The target is a YCII-related domain-containing protein from Leptospira, or possibly one domain of it: MMKKYLFLSVGFEKPTQEIMQAWGKWFSSIKDRLADSGGHFAIGREVTRKGTIQLPLDLNSITGYIIVNAENMDQAEEIARNCPIITSLKIFEIMSAKG

The starting binder is a nanobody, numbered sequentially rather than by an antibody scheme: QVQLVESGGGSVQAGGSLRLSCAASGVTGFLFSMGWFRQAPGKQREFVAAIYLYFNYPYYADSVKGRFTITRDNAKNTMYLQMDSLKPEDTAVYYCNAREIISPDDEETYWGQGTQVTVSS

Modelled complex:
Amino acid sequence: MMKKYLFLSVGFEKPTQEIMQAWGKWFSSIKDRLADSGGHFAIGREVTRKGTIQLPLDLNSITGYIIVNAENMDQAEEIARNCPIITSLKIFEIMSAKG
Amino acid sequence: QVQLVESGGGSVQAGGSLRLSCAASGVTGFLFSMGWFRQAPGKQREFVAAIYLYFNYPYYADSVKGRFTITRDNAKNTMYLQMDSLKPEDTAVYYCNAREIISPDDEETYWGQGTQVTVSS
Repeated sequence: MMKKYLFLSVGFEKPTQEIMQAWGKWFSSIKDRLADSGGHFAIGREVTRKGTIQLPLDLNSITGYIIVNAENMDQAEEIARNCPIITSLKIFEIMSAKG
Repeated sequence: QVQLVESGGGSVQAGGSLRLSCAASGVTGFLFSMGWFRQAPGKQREFVAAIYLYFNYPYYADSVKGRFTITRDNAKNTMYLQMDSLKPEDTAVYYCNAREIISPDDEETYWGQGTQVTVSS
């Protein structure tokens, strides 16, 4: 049974045409696994009990998301292996609602 | 099959503005870019602007930079080209373009029917 995995891209660099094309090729290689092709984030804020913090946009920032279908975490990692990452790609299994 | 439906062309005097729209339907693969090309009589088709979908990042030909703005409505798979400060040399048939990736080594390019933009002096 397929599970859903959230991929969070980490790291910001201003996109070049070459980077965008590399992402396009990667998306094509995983298109049958995509549950949500996601998107790149603009501005971010963090709301805490003490107030709101502006999130930075640097090499350690979370910059986008994708959701993929995979049988397990090992397969999700395999899907991620060729991603043209900047800093890293964080992978989380999304817990399914009991149907 | 991806289908592209264009609208918004027409005639305007120099210095005027037009807004083109292109709606995509029938997408079954990954649609990674949408854009505009134009072709004036007797000339080759030339790139105008594109937007890469995951990055939502616009890219412009030098000849239109600062005057044209490309945007996308993510919810509708619809792309817009706002054309300001139009000049007679902008007169052309404008074609919506979409690039769908079928596999890493196989992509399809789709074209709209074209819409005439005429800028008179």

The site combines a helical face of the target, including M20, W23, G24, F27 and S28, with the neighboring G38–H40 loop and strand residue I66. The binder's CDR2 brings several aromatic rings to it, flanked by CDR1 and CDR3. All structures and binding changes are computed, reflecting how a model rates each predicted interface rather than any measurement. Each variant is compared with the reference, the best design so far.

## Variant 1: positions 30 and 102

F to Y at position 30 in CDR1, with I to P at position 102 in CDR3, is predicted to be helpful. Y30 keeps the packing against target F27 but leaves target S37, while P102 gives up a backbone hydrogen bond to target K31. These losses do not explain the gain, though proline may stiffen the loop. Both substitutions enter the reference.

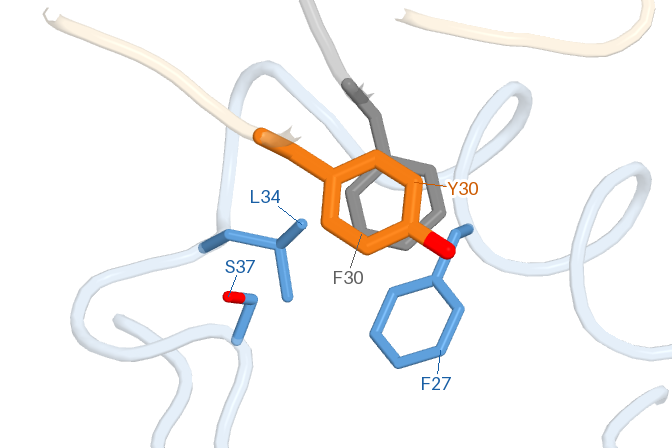
F to Y at position 30 near target F27, L34 and S37, with the old side chain gray, the new one orange and target residues blue. Throughout, dashed lines are the polar contacts of just the one model drawn; the text goes by what most predictions agree on, which may be fewer bonds.

## Variant 2: positions 54 and 57

In CDR2, Y to S at position 54 and Y to L at position 57 are together computed to be strongly unfavorable. Y54 lies against target W23, F27, G38–H40 and I66, and Y57 against target P15 and M20. Without the two rings, the model cannot place the binder reliably, suggesting that too much packing surface is gone. The reference stays.

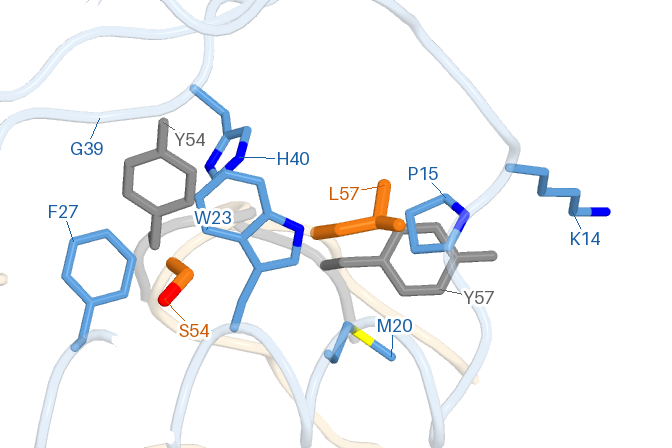
Y to S at position 54 and Y to L at position 57, with target P15, M20, W23, F27 and H40.

## Variant 3: position 54

On its own, Y to S at position 54 is predicted to impair binding. The placement is again uncertain. Serine could still make the backbone hydrogen bond to target H40, but is probably too small to fill the space beside target W23 and F27. The drop is milder than in variant 2, so Y57 likely contributes too. The substitution is discarded.

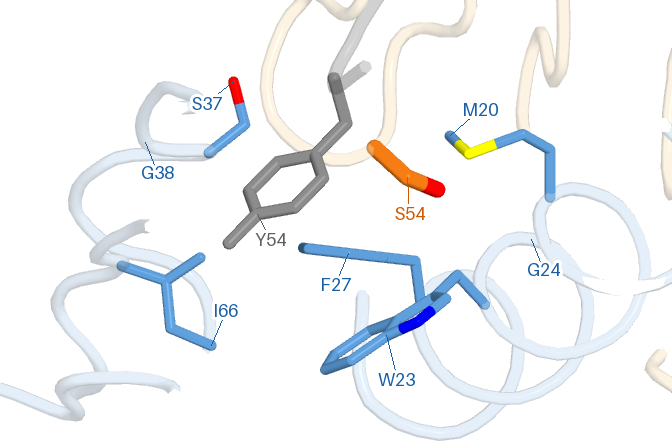
Y to S at position 54, with target W23, F27, G38 and I66.

## Variant 4: positions 54 and 59

Pairing Y to F at position 54 with Y to L at position 59 is predicted to be harmful. Phenylalanine keeps the ring but lacks the hydroxyl, and leucine replaces a CDR2 tyrosine that only grazes target Q17 and M20. No dependable binding arrangement emerges, and either substitution could be responsible. Neither is kept.

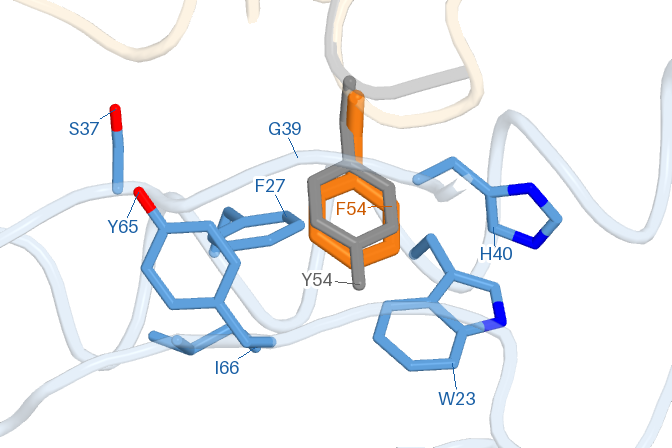
Y to F at position 54, with target W23, F27, H40, Y65 and I66.

## Variant 5: position 101

I to F at position 101 in CDR3 is predicted to improve binding. Isoleucine packs only against target S28, whereas phenylalanine spreads over target Q21, G24 and K25 and makes a backbone hydrogen bond to S28. Glycine leaves an open patch on a helix, which plausibly suits a flat ring. Elsewhere, binder Y54 gains a hydrogen bond to the backbone of target Y65, and binder D105 a salt bridge with target K25. This becomes the reference.

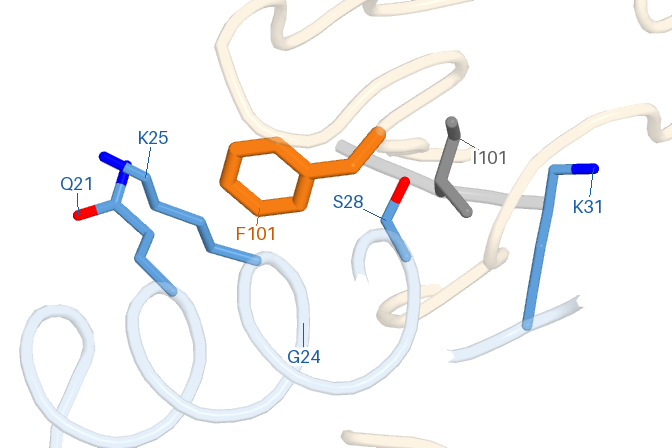
I to F at position 101, with target Q21, G24, K25 and S28.

## Variant 6: positions 32 and 103

F to Y at position 32 in CDR1, together with S to T at position 103 in CDR3, is computed to be favorable. Y32 retains target Q21 and G24 and also reaches M20, while T103, like serine, just brushes target S28. Binder Y54 adds a hydrogen bond to target S9, and the D105 salt bridge disappears. Broader helix coverage may help, but neither substitution is isolated. Both are carried forward.

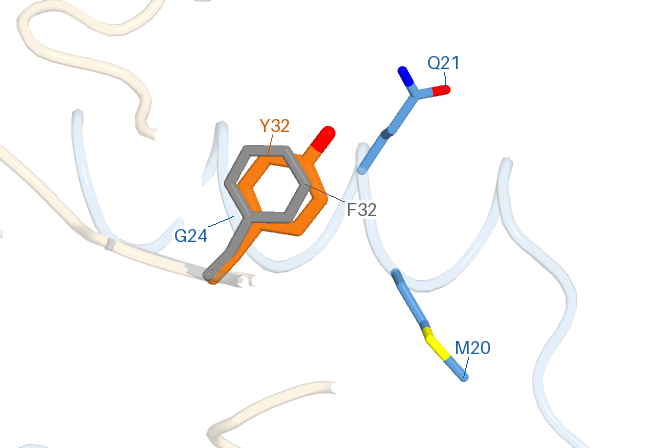
F to Y at position 32, with target M20, Q21 and G24.

## Variant 7: position 58

P to T at position 58 in CDR2 is predicted to be harmless, with no real gain. Neither residue makes lasting contact with the target. Binder Y32 loses target M20 and binder Y54 loses its bond to target S9, so those contacts may be dispensable. The reference keeps its proline.

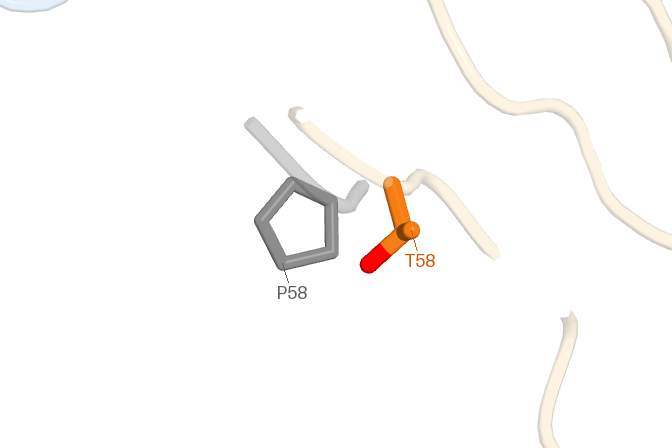
P to T at position 58, with no target residue close enough to draw.

## Variant 8: position 56

N to G at position 56 is predicted to impair binding severely. N56 has no stable target contact in the reference, yet the variant has no trustworthy placement. Contacts do not explain this; asparagine may help shape the CDR2 turn that presents Y54 and F55, which flexible glycine could loosen. N56 stays.

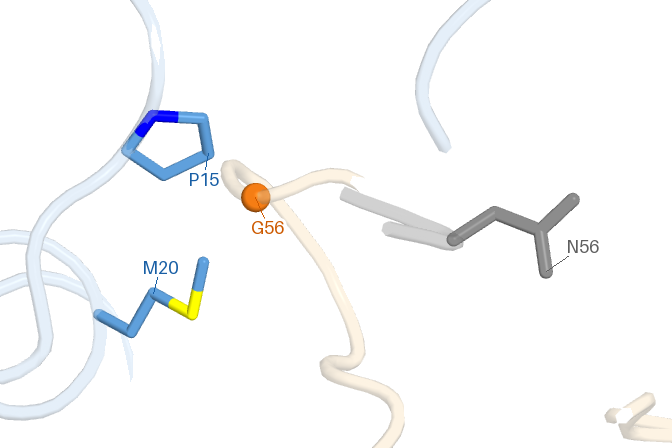
N to G at position 56, laid onto the reference pose, with target P15 and M20.

## Variant 9: positions 32 and 54

The combination of Y to H at position 32 and Y to F at position 54 is computed to be highly unfavorable. H32 keeps target G24 but loses M20 and Q21. F54 preserves its packing and backbone bond to target H40, but loses the hydrogen bonds to target S9 and Y65. Binder F101 gains packing on target S28. Either set of losses could matter, and both tyrosines remain.

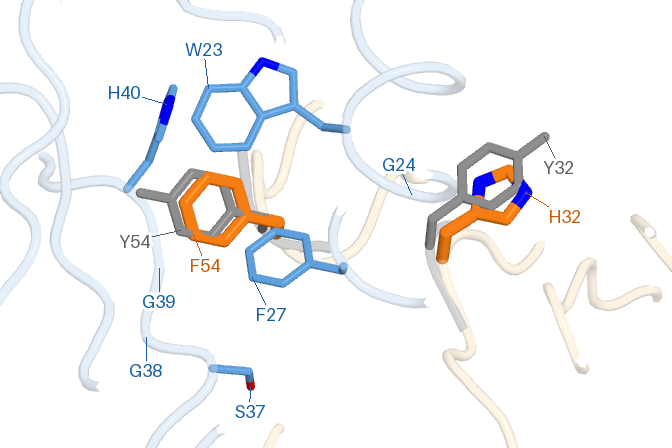
Y to H at position 32 and Y to F at position 54, with target W23, G24, F27 and H40.

## Variant 10: position 32

Y to L at position 32 is predicted to be harmful. Leucine only skims target M20, Q21 and G24, where tyrosine packs, and binder Y54 loses its bond to target S9. Hydrophobicity alone seems insufficient here, since a shorter, branched side chain covers the helix less well. The reference is unchanged.

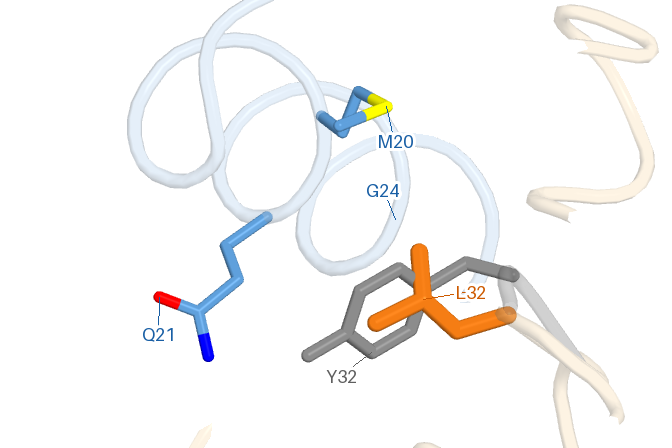
Y to L at position 32, with target M20, Q21 and G24.

## Variant 11: positions 103 and 107

In CDR3, T to G at position 103 with E to Q at position 107 is predicted to be very harmful. In the reference, T103 lightly touches target S28 and E107 hydrogen-bonds to target Q21. The variant's placement is unresolved. Glycine may slacken the loop, or neutral glutamine may accept that bond less well; the two cannot be separated. Both are dropped.

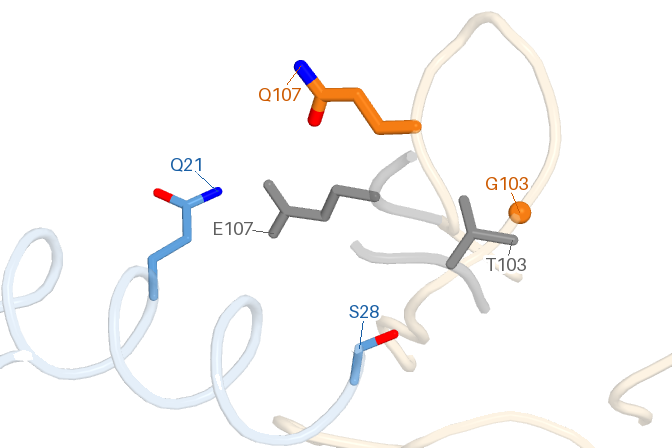
T to G at position 103 and E to Q at position 107, with target Q21 and S28.

## Variant 12: position 32

Alone, Y to H at position 32 is computed to be strongly unfavorable. Again histidine keeps only target G24, while binder F101 picks up target S28. Its smaller, more polar ring seems a poor match for this surface. This substitution suffices for a loss as broad as variant 9's, leaving the value of the Y54 hydroxyl unsettled. Y32 stays.

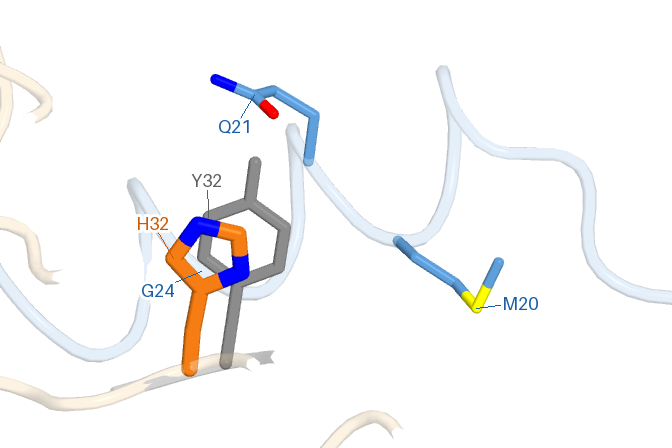
Y to H at position 32, with target M20, Q21 and G24.

## Variant 13: position 31

L to I at position 31 in CDR1 is predicted to improve binding. Neither side chain steadily touches the target, but binder N56 gains a hydrogen bond to the backbone of target H40. The effect is presumably indirect, perhaps because branching nearer the backbone adjusts how the loops sit. I31 joins the reference.

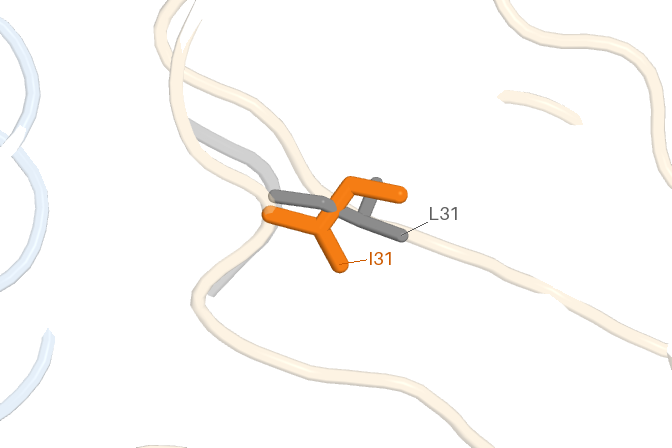
L to I at position 31, with no target residue near enough to show.

## Variant 14: positions 28 and 53

T to I at position 28 in CDR1, plus L to V at position 53 in CDR2, is predicted to be helpful. I28 keeps threonine's backbone hydrogen bond to target K31, and V53 comes into faint contact with target M20. Such small contact changes neither explain the gain nor single out one substitution. The pair forms the new reference.

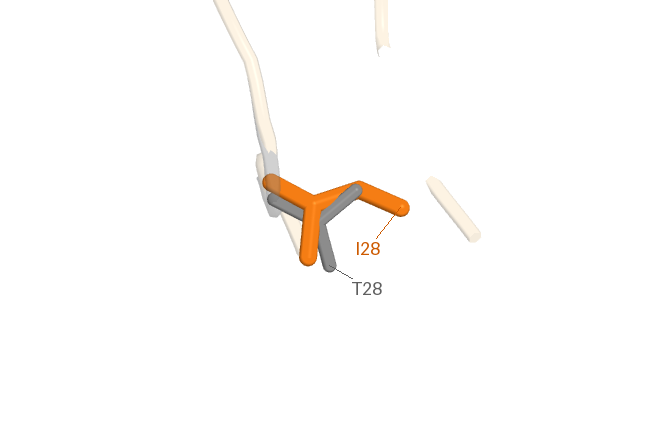
T to I at position 28, with no target residue close enough to draw.

## Variant 15: positions 32 and 104

Y to Q at position 32, with P to Q at position 104 in CDR3, is predicted to impair binding sharply. Y32 packs on the helix and, in this reference, hydrogen-bonds to target Q17; Q32 merely grazes target G24. Q104 loses proline's packing on target S28 and S29.

The binder shifts: I28 loses its bond to target K31, and Y30 moves from target G24 and F27 to K31. Binder Y57 gains target M20 and binder E100 forms a salt bridge with target K31, but these apparently cannot replace the lost fit. Neither substitution is retained.

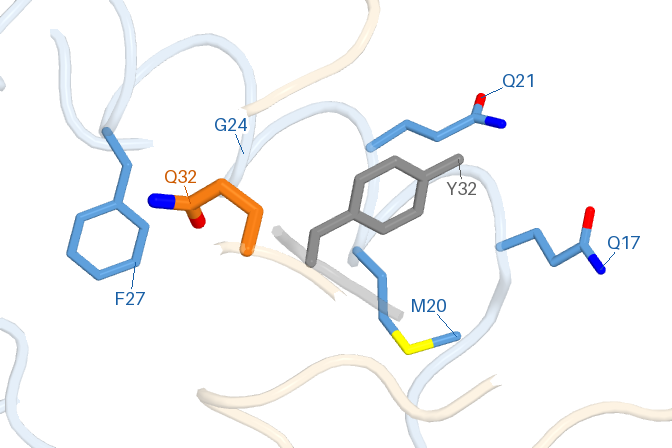
Y to Q at position 32, with target Q17, M20, Q21 and G24.

## Variant 16: positions 29 and 56

G to E at position 29 in CDR1 and N to D at position 56 are jointly computed to be very unfavorable. G29 sits lightly against target S28 and K31, and N56 bonds to the backbone of target H40. The model finds no convincing placement for the variant. Glutamate may crowd the helix, or aspartate may fail because it cannot donate a hydrogen bond as asparagine can. The reference stands.

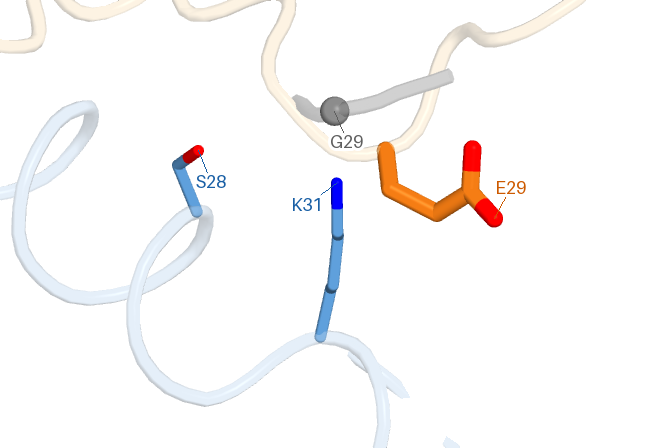
G to E at position 29, laid onto the reference pose, with target S28 and K31.

## The resulting design

Variant 14 is the best overall, with a confidently modelled interface and predicted binding far better than the start: QVQLVESGGGSVQAGGSLRLSCAASGVIGYIYSMGWFRQAPGKQREFVAAIYVYFNYPYYADSVKGRFTITRDNAKNTMYLQMDSLKPEDTAVYYCNAREFPTPDDEETYWGQGTQVTVSS

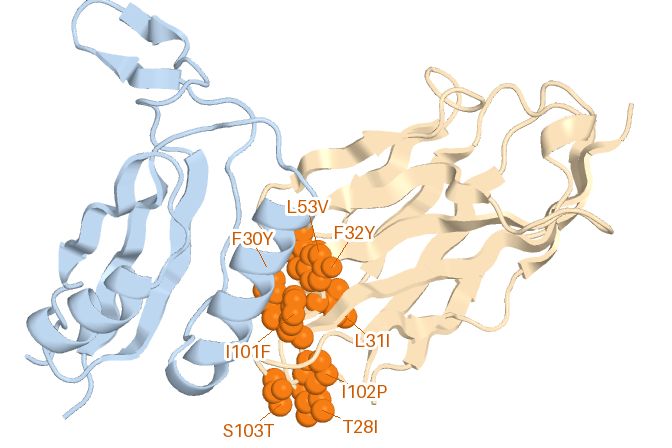
The final complex, with the target pale blue, the binder pale orange and side chains that differ from the start as orange spheres.

## What the target wants

The predictions favor large aromatic side chains across the helix and its neighboring loops. Binder Y54 fills the space among target W23, F27, G38–H40 and I66, while binder Y52, F55 and Y57 gather around target P15. Tyrosine at binder position 32 and phenylalanine at 101 cover the surface near target Q21 and G24, and binder Y30 meets target F27.

Around these rings, the predictions favor isoleucine at binder position 31 and asparagine at 56. Binder P104 and E107 add packing and a hydrogen bond, although neither is tested alone. The choices to avoid are serine at 54, histidine or leucine at 32, and glycine at 56. Glycine at 103, glutamine at 32, 104 or 107, and acidic residues at 29 or 56 also warrant caution, though their predicted harm comes only from paired substitutions.